# Fitting a helical minibinder to a YbjN domain

An arginine projects from a strand of the target, a YbjN domain-containing protein from Alphaproteobacteria, offering a binder both a charged tip and a long stem to lean on. The starting design, a 79-residue minibinder, covers this strand and its neighbours.

Target sequence: MAPSQNQHDILLGDPIELVTRFVTNQDWLLQRRAENAVLVEVPGKWCDYQLAVTWQHNEEAMQVTCRIDVRCENDRMGDIALLAALLNQQIFMGHLALDIGTGELELRHTLPLRGAGGATPEQIEDVVDIMLGECEHCFPAIYQVAQGALSANDAAAAVMFTTEGEA

Starting design: MRMSLRQLALIVRGHLFAYRLMRGDIEAGGQFLRVAAEQARELYERAARAGDRELAEEAREMWEEAERGLEELEREARQ

All structures and outcomes here come from a prediction model, and real binding may differ. Each round mutates the best binder so far, called the incumbent, and only mutations that improve on it carry forward.

## Helix 1 and helix 2 against the strands

Problem 1. Binder I11, on helix 1, only grazes target Q31 and Q50. What does I11S do?

Solution. Computed binding goes up, and S11 is kept. Serine grazes the same residues, so the contacts do not explain the gain.

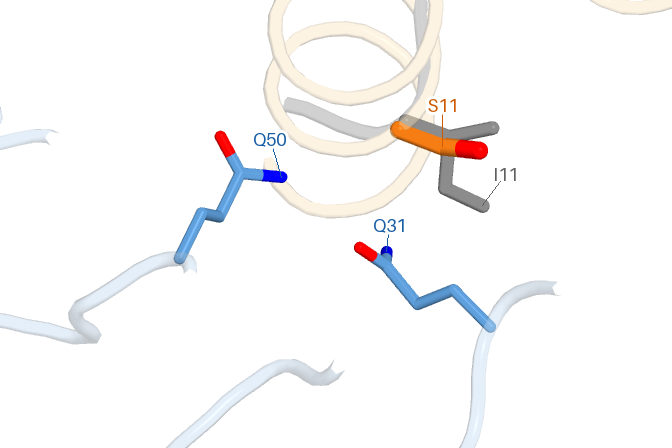
I11S beside target Q31 and Q50, with the old side chain gray, the new one orange and target residues blue. The close-ups each come from a single predicted structure, whose polar contacts are dashed; the text counts only contacts that most of the models share.

Problem 2. Binder F17 nestles among target L39, Q50, A52, T65, C66 and R67. How does F17I fare?

Solution. It is a far poorer predicted binder, with no reliable placement on the target. A shorter, branched side chain probably cannot fill the ring's space.

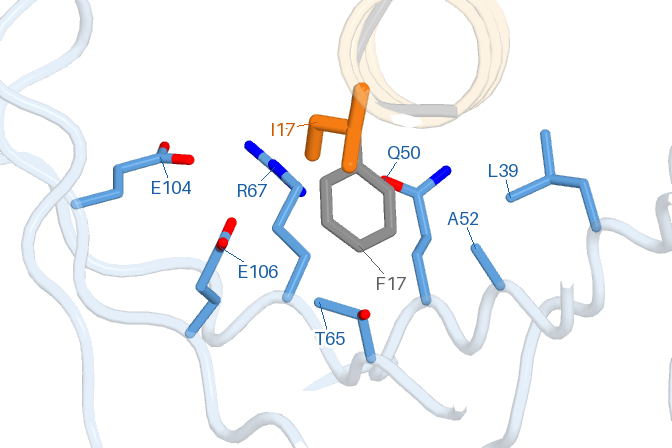
F17I among target L39, A52, T65 and R67.

Problem 3. Binder V35, on helix 2, leans on target R32. What follows from V35D?

Solution. Computed binding holds about level, so valine stays. Aspartate adds a salt bridge to R32, while the arginine exchanges a hydrogen bond with binder H15 for one with binder Q31. The cost of shedding water may offset the new charge pairing.

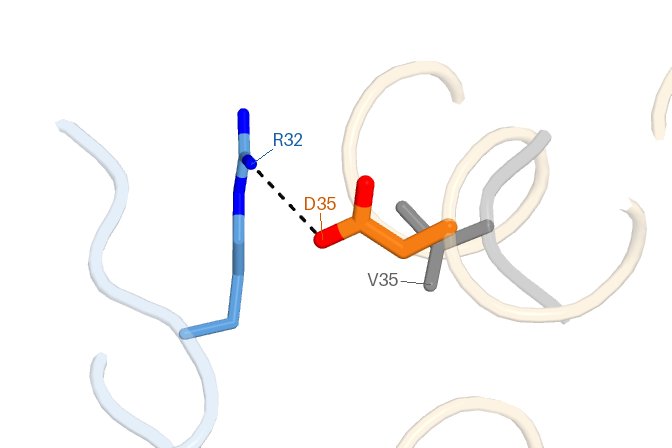
V35D beside target R32.

Problem 4. Binder M22 rests against target A37. What is expected of M22W?

Solution. It is expected to hurt greatly. The model finds no convincing complex, perhaps because rigid tryptophan is too bulky for a space that suits flexible methionine.

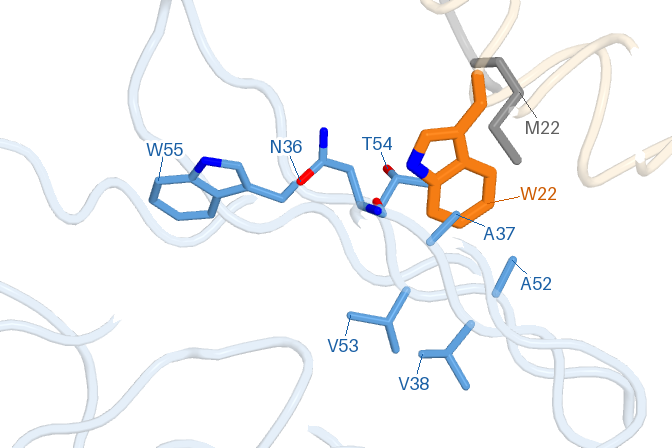
M22W near target N36, A37 and T54.

Problem 5. Binder L10 has a backbone hydrogen bond with target Q50. How does L10F compare?

Solution. The variant is a better predicted binder and becomes the incumbent. F10 keeps that bond and lies against target E41, D48, Q50 and D69, so broader surface coverage is a likely reason. Elsewhere, binder L21 gains a backbone hydrogen bond to target Q56, and binder R13 no longer sits near the like charge of target R67.

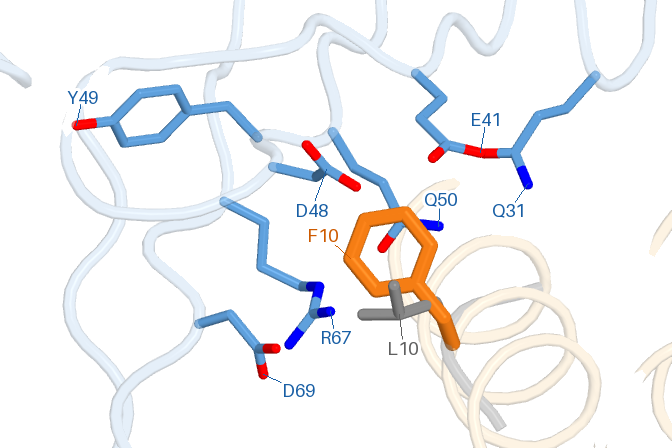
L10F among target E41, D48, Q50 and D69.

Problem 6. Binder G14 and L21 make backbone hydrogen bonds with target Q50 and Q56, respectively. L21 also touches target T65, and binder V35 meets target R32. What do G14A, L21E and V35I do together?

Solution. Computed binding drops sharply, leaving no dependable pose. Alanine may crowd the strands, or glutamate may bury a charge, but this round cannot separate the mutations.

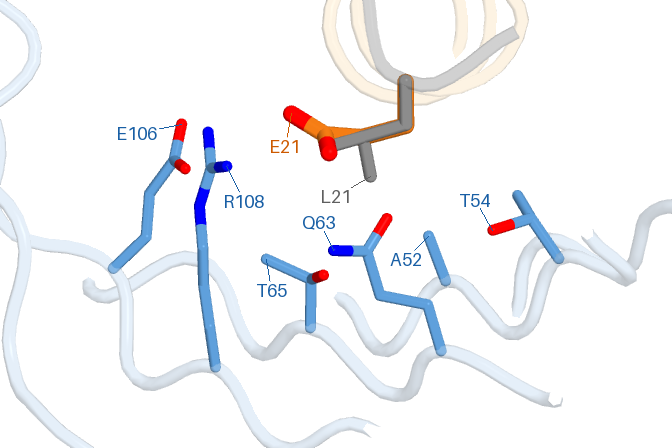
L21E near target T54, Q63 and T65.

## The aromatic contacts and their neighbours

Problem 7. Binder F32 presses against target R32 and L39. What happens with F32N?

Solution. The result is a much poorer predicted binder whose position is uncertain. Small, polar asparagine presumably cannot replace the ring's nonpolar contact with the leucine and the arginine stem.

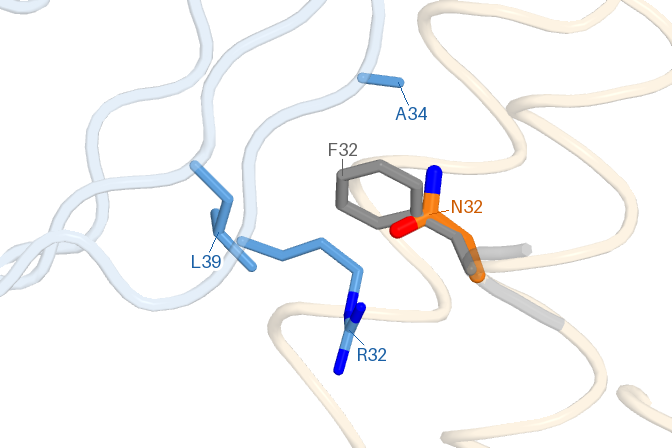
F32N beside target R32, A34 and L39.

Problem 8. Binder F17 now reaches target E106 as well as its earlier partners. How does F17K fare?

Solution. Computed binding falls steeply, and no trustworthy complex emerges. Lysine could in principle pair with E106, but it likely sacrifices ring packing and brings positive charge close to target R67.

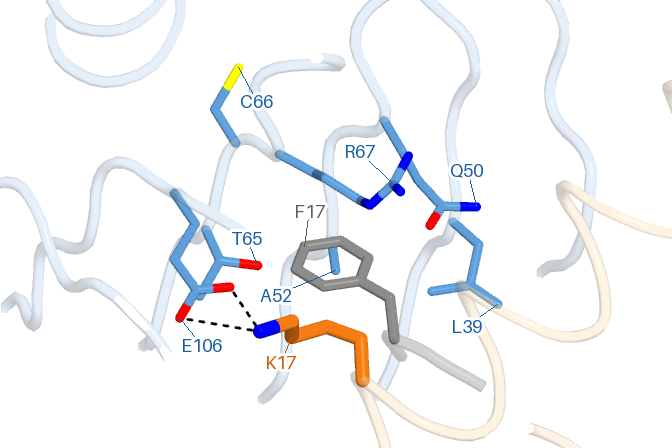
F17K among target L39, T65, R67 and E106.

Problem 9. Binder F10 covers target E41, D48, Q50 and D69, binder R20 forms a salt bridge with target D99, and binder V35 touches target R32. What comes of combining F10E, R20K and V35Q?

Solution. The set is expected to hurt badly, and the model cannot settle on a pose. Glutamate amid acidic residues is a plausible cause, though no mutation is isolated.

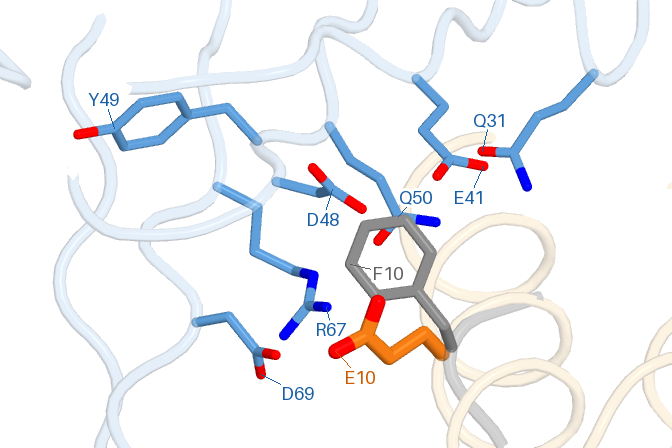
F10E among target E41, D48, Q50 and D69.

Problem 10. Binder F17 occupies its pocket beside target L39, A52, T65 and E106. What does adding a hydroxyl through F17Y do?

Solution. This is a far poorer predicted binder. Tyrosine hydrogen-bonds to T65 and E106 but loses target L39, Q50 and C66, and binder R20 loses its bridge to target D99. The hydroxyl seems to shift the ring's seating, at a cost that new contacts by binder M22 and F32 do not repay.

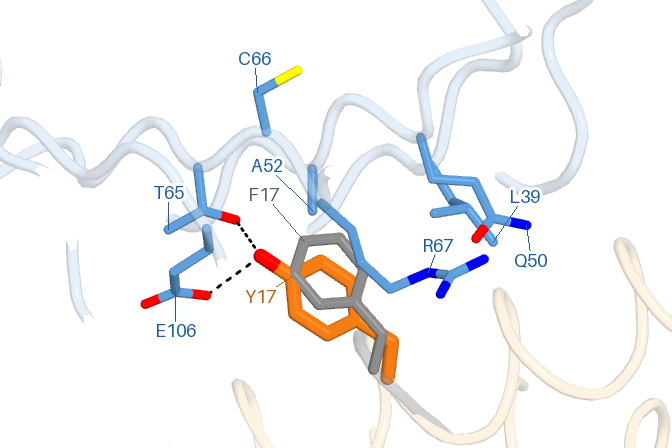
F17Y among target A52, T65, R67 and E106.

Problem 11. Binder R20 pairs with target D99. What is the effect of R20Y?

Solution. Computed binding goes down a long way. Tyrosine finds no lasting partner, binder F17 loses target L39 and E106, and binder L21 loses its bond to target Q56. Although binder M22 and F32 gain contacts, the result suggests that arginine helps position helix 1.

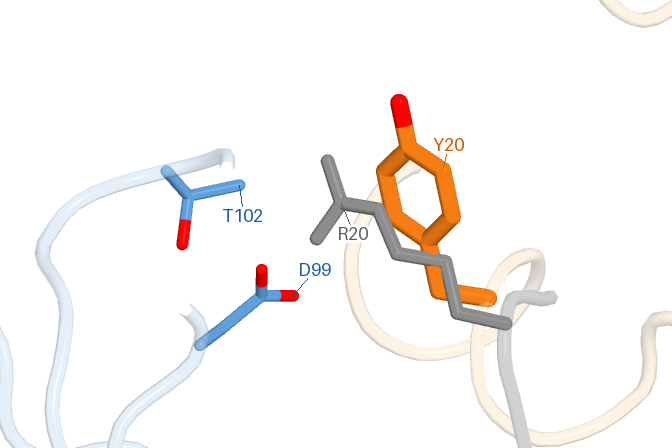
R20Y near target D99 and T102.

Problem 12. Binder F10 lies across target E41, D48, Q50 and D69. How does the larger ring of F10W compare?

Solution. It is expected to hurt, so F10 remains. Tryptophan retains those partners, reaches target Y49 and hydrogen-bonds to E41. These added contacts leave the decline unexplained, though the extra bulk may fit less comfortably.

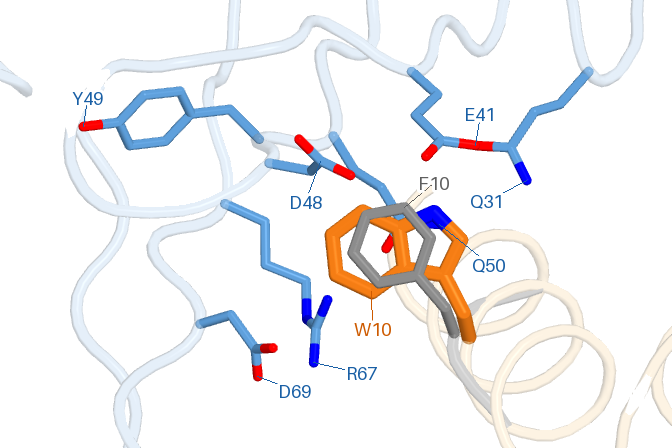
F10W among target E41, D48, Y49, Q50 and D69.

## The flanks on helices 2 and 3

Problem 13. Binder E58, on helix 3, just brushes target R71. What does E58Y change?

Solution. Predicted binding is about the same, and E58 stays. Tyrosine makes no persistent contact, suggesting that this position contributes little. Binder R20 gains a salt bridge to target E106 but also approaches the positive target R108.

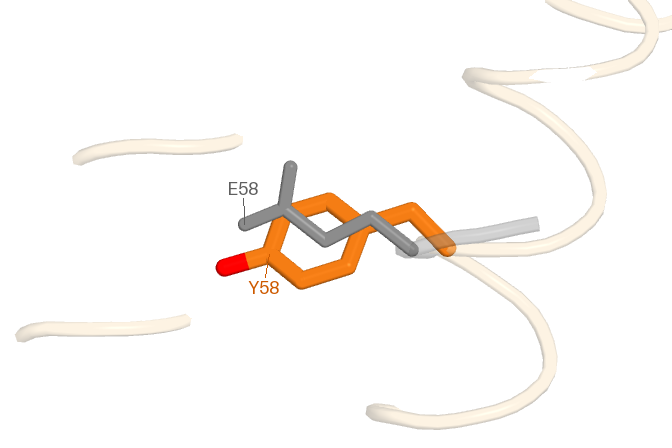
E58Y, with no target residue near enough to draw.

Problem 14. Binder Q31 skims target R33 and A34, while binder L33 and E76 have no regular target partners. How do Q31V, L33A and E76M fare together?

Solution. Computed binding rises, and all three enter the incumbent. V31 settles against target R32 and A34, while A33 and M76 stay out of contact. Binder L21 and M22 gain target T54, M22 also gains target N36, and binder F17 loses target Q50. Valine's packing may contribute, but the credit belongs to the set.

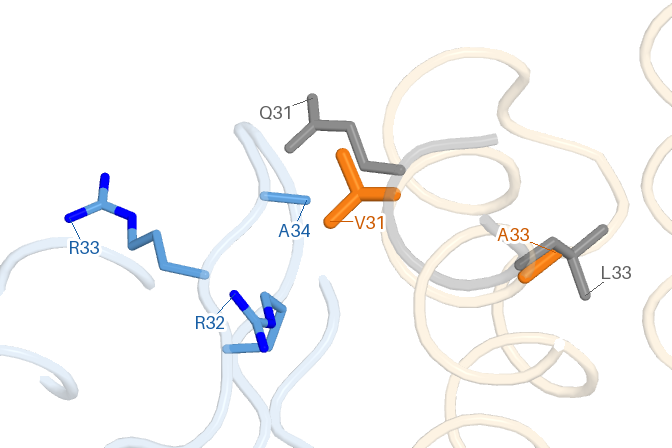
Q31V and L33A with target R32, R33 and A34.

## The face toward the sheet

Problem 15. Binder G14 has a backbone hydrogen bond with target Q50, binder F17 fills its pocket, and binder A28 lightly touches target A34 and A37. What follows from G14F, F17Q and A28Y?

Solution. Together they give a much poorer predicted binder that cannot be placed reliably. Losing the F17 ring fits earlier rounds, though added bulk at either small residue could also matter.

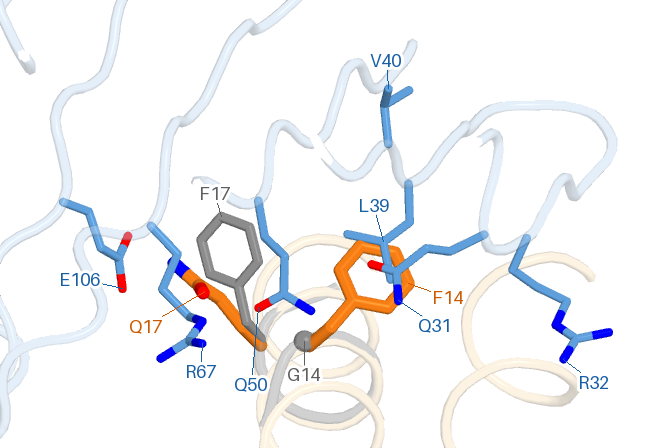
F17Q and G14F near target L39, Q50, R67 and E106.

Problem 16. Binder R20 now makes only glancing contact with target D99 and T102. What is expected of R20S?

Solution. Computed binding plunges, with no well-defined complex. Such faint contacts do not account for this, although arginine may offer longer-range attraction to the acidic patch.

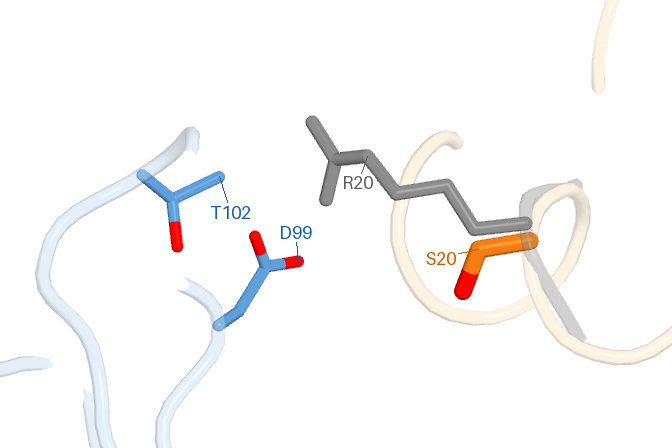
R20S near target D99 and T102.

Problem 17. Binder V35 still leans on target R32. What does V35I do alone?

Solution. Predicted binding scarcely moves, and the incumbent stands. Isoleucine touches the same arginine, which suggests that the loss in round 6 stems from G14A, L21E or both.

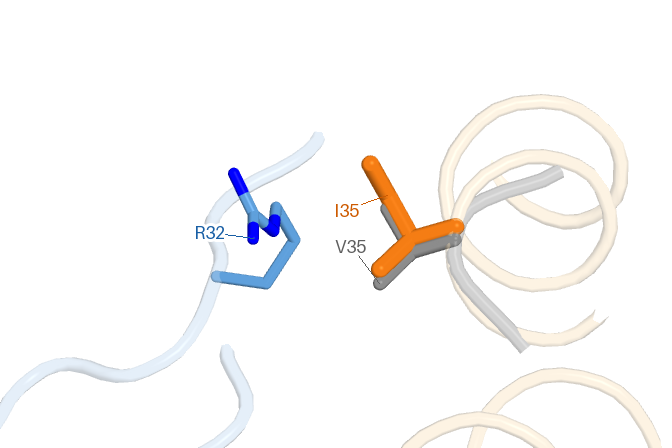
V35I beside target R32.

## The whole interface

The best design comes from round 14 and carries L10F, I11S, Q31V, L33A and E76M. It is a far better predicted binder than the start, with a confidently modelled interface.

Final design: MRMSLRQLAFSVRGHLFAYRLMRGDIEAGGVFARVAAEQARELYERAARAGDRELAEEAREMWEEAERGLEELERMARQ

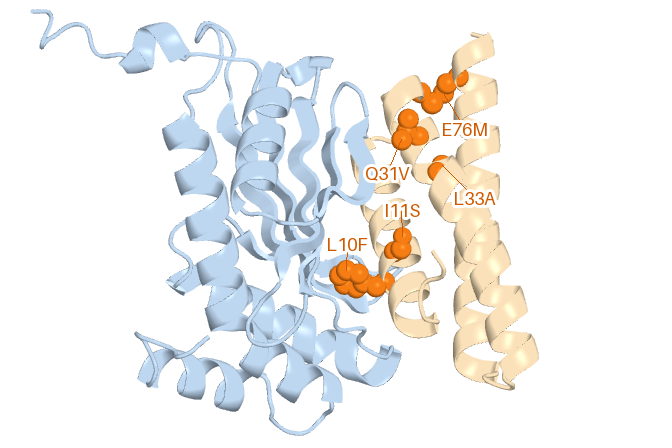
The final complex, with the target pale blue, the binder pale orange and side chains that differ from the start as orange spheres.

The predictions favor phenylalanine at binder positions 10, 17 and 32. F10 covers the patch around target E41 and Q50, F17 fills the pocket by target A52 and T65, and F32 lies on target R32 and L39. Around these, they favor arginine at binder position 20, methionine over tryptophan at 22, and serine over isoleucine at 11. Support for binder G14, L21 and V31 comes only from combined mutations, while positions 35 and 58 tolerate the single substitutions tried.

The changes to avoid are removing those rings, adding a hydroxyl at 17, placing tryptophan at 10 or 22, and giving up R20. On this surface, a well-fitted side chain appears to matter more to computed binding than an extra hydrogen bond or salt bridge.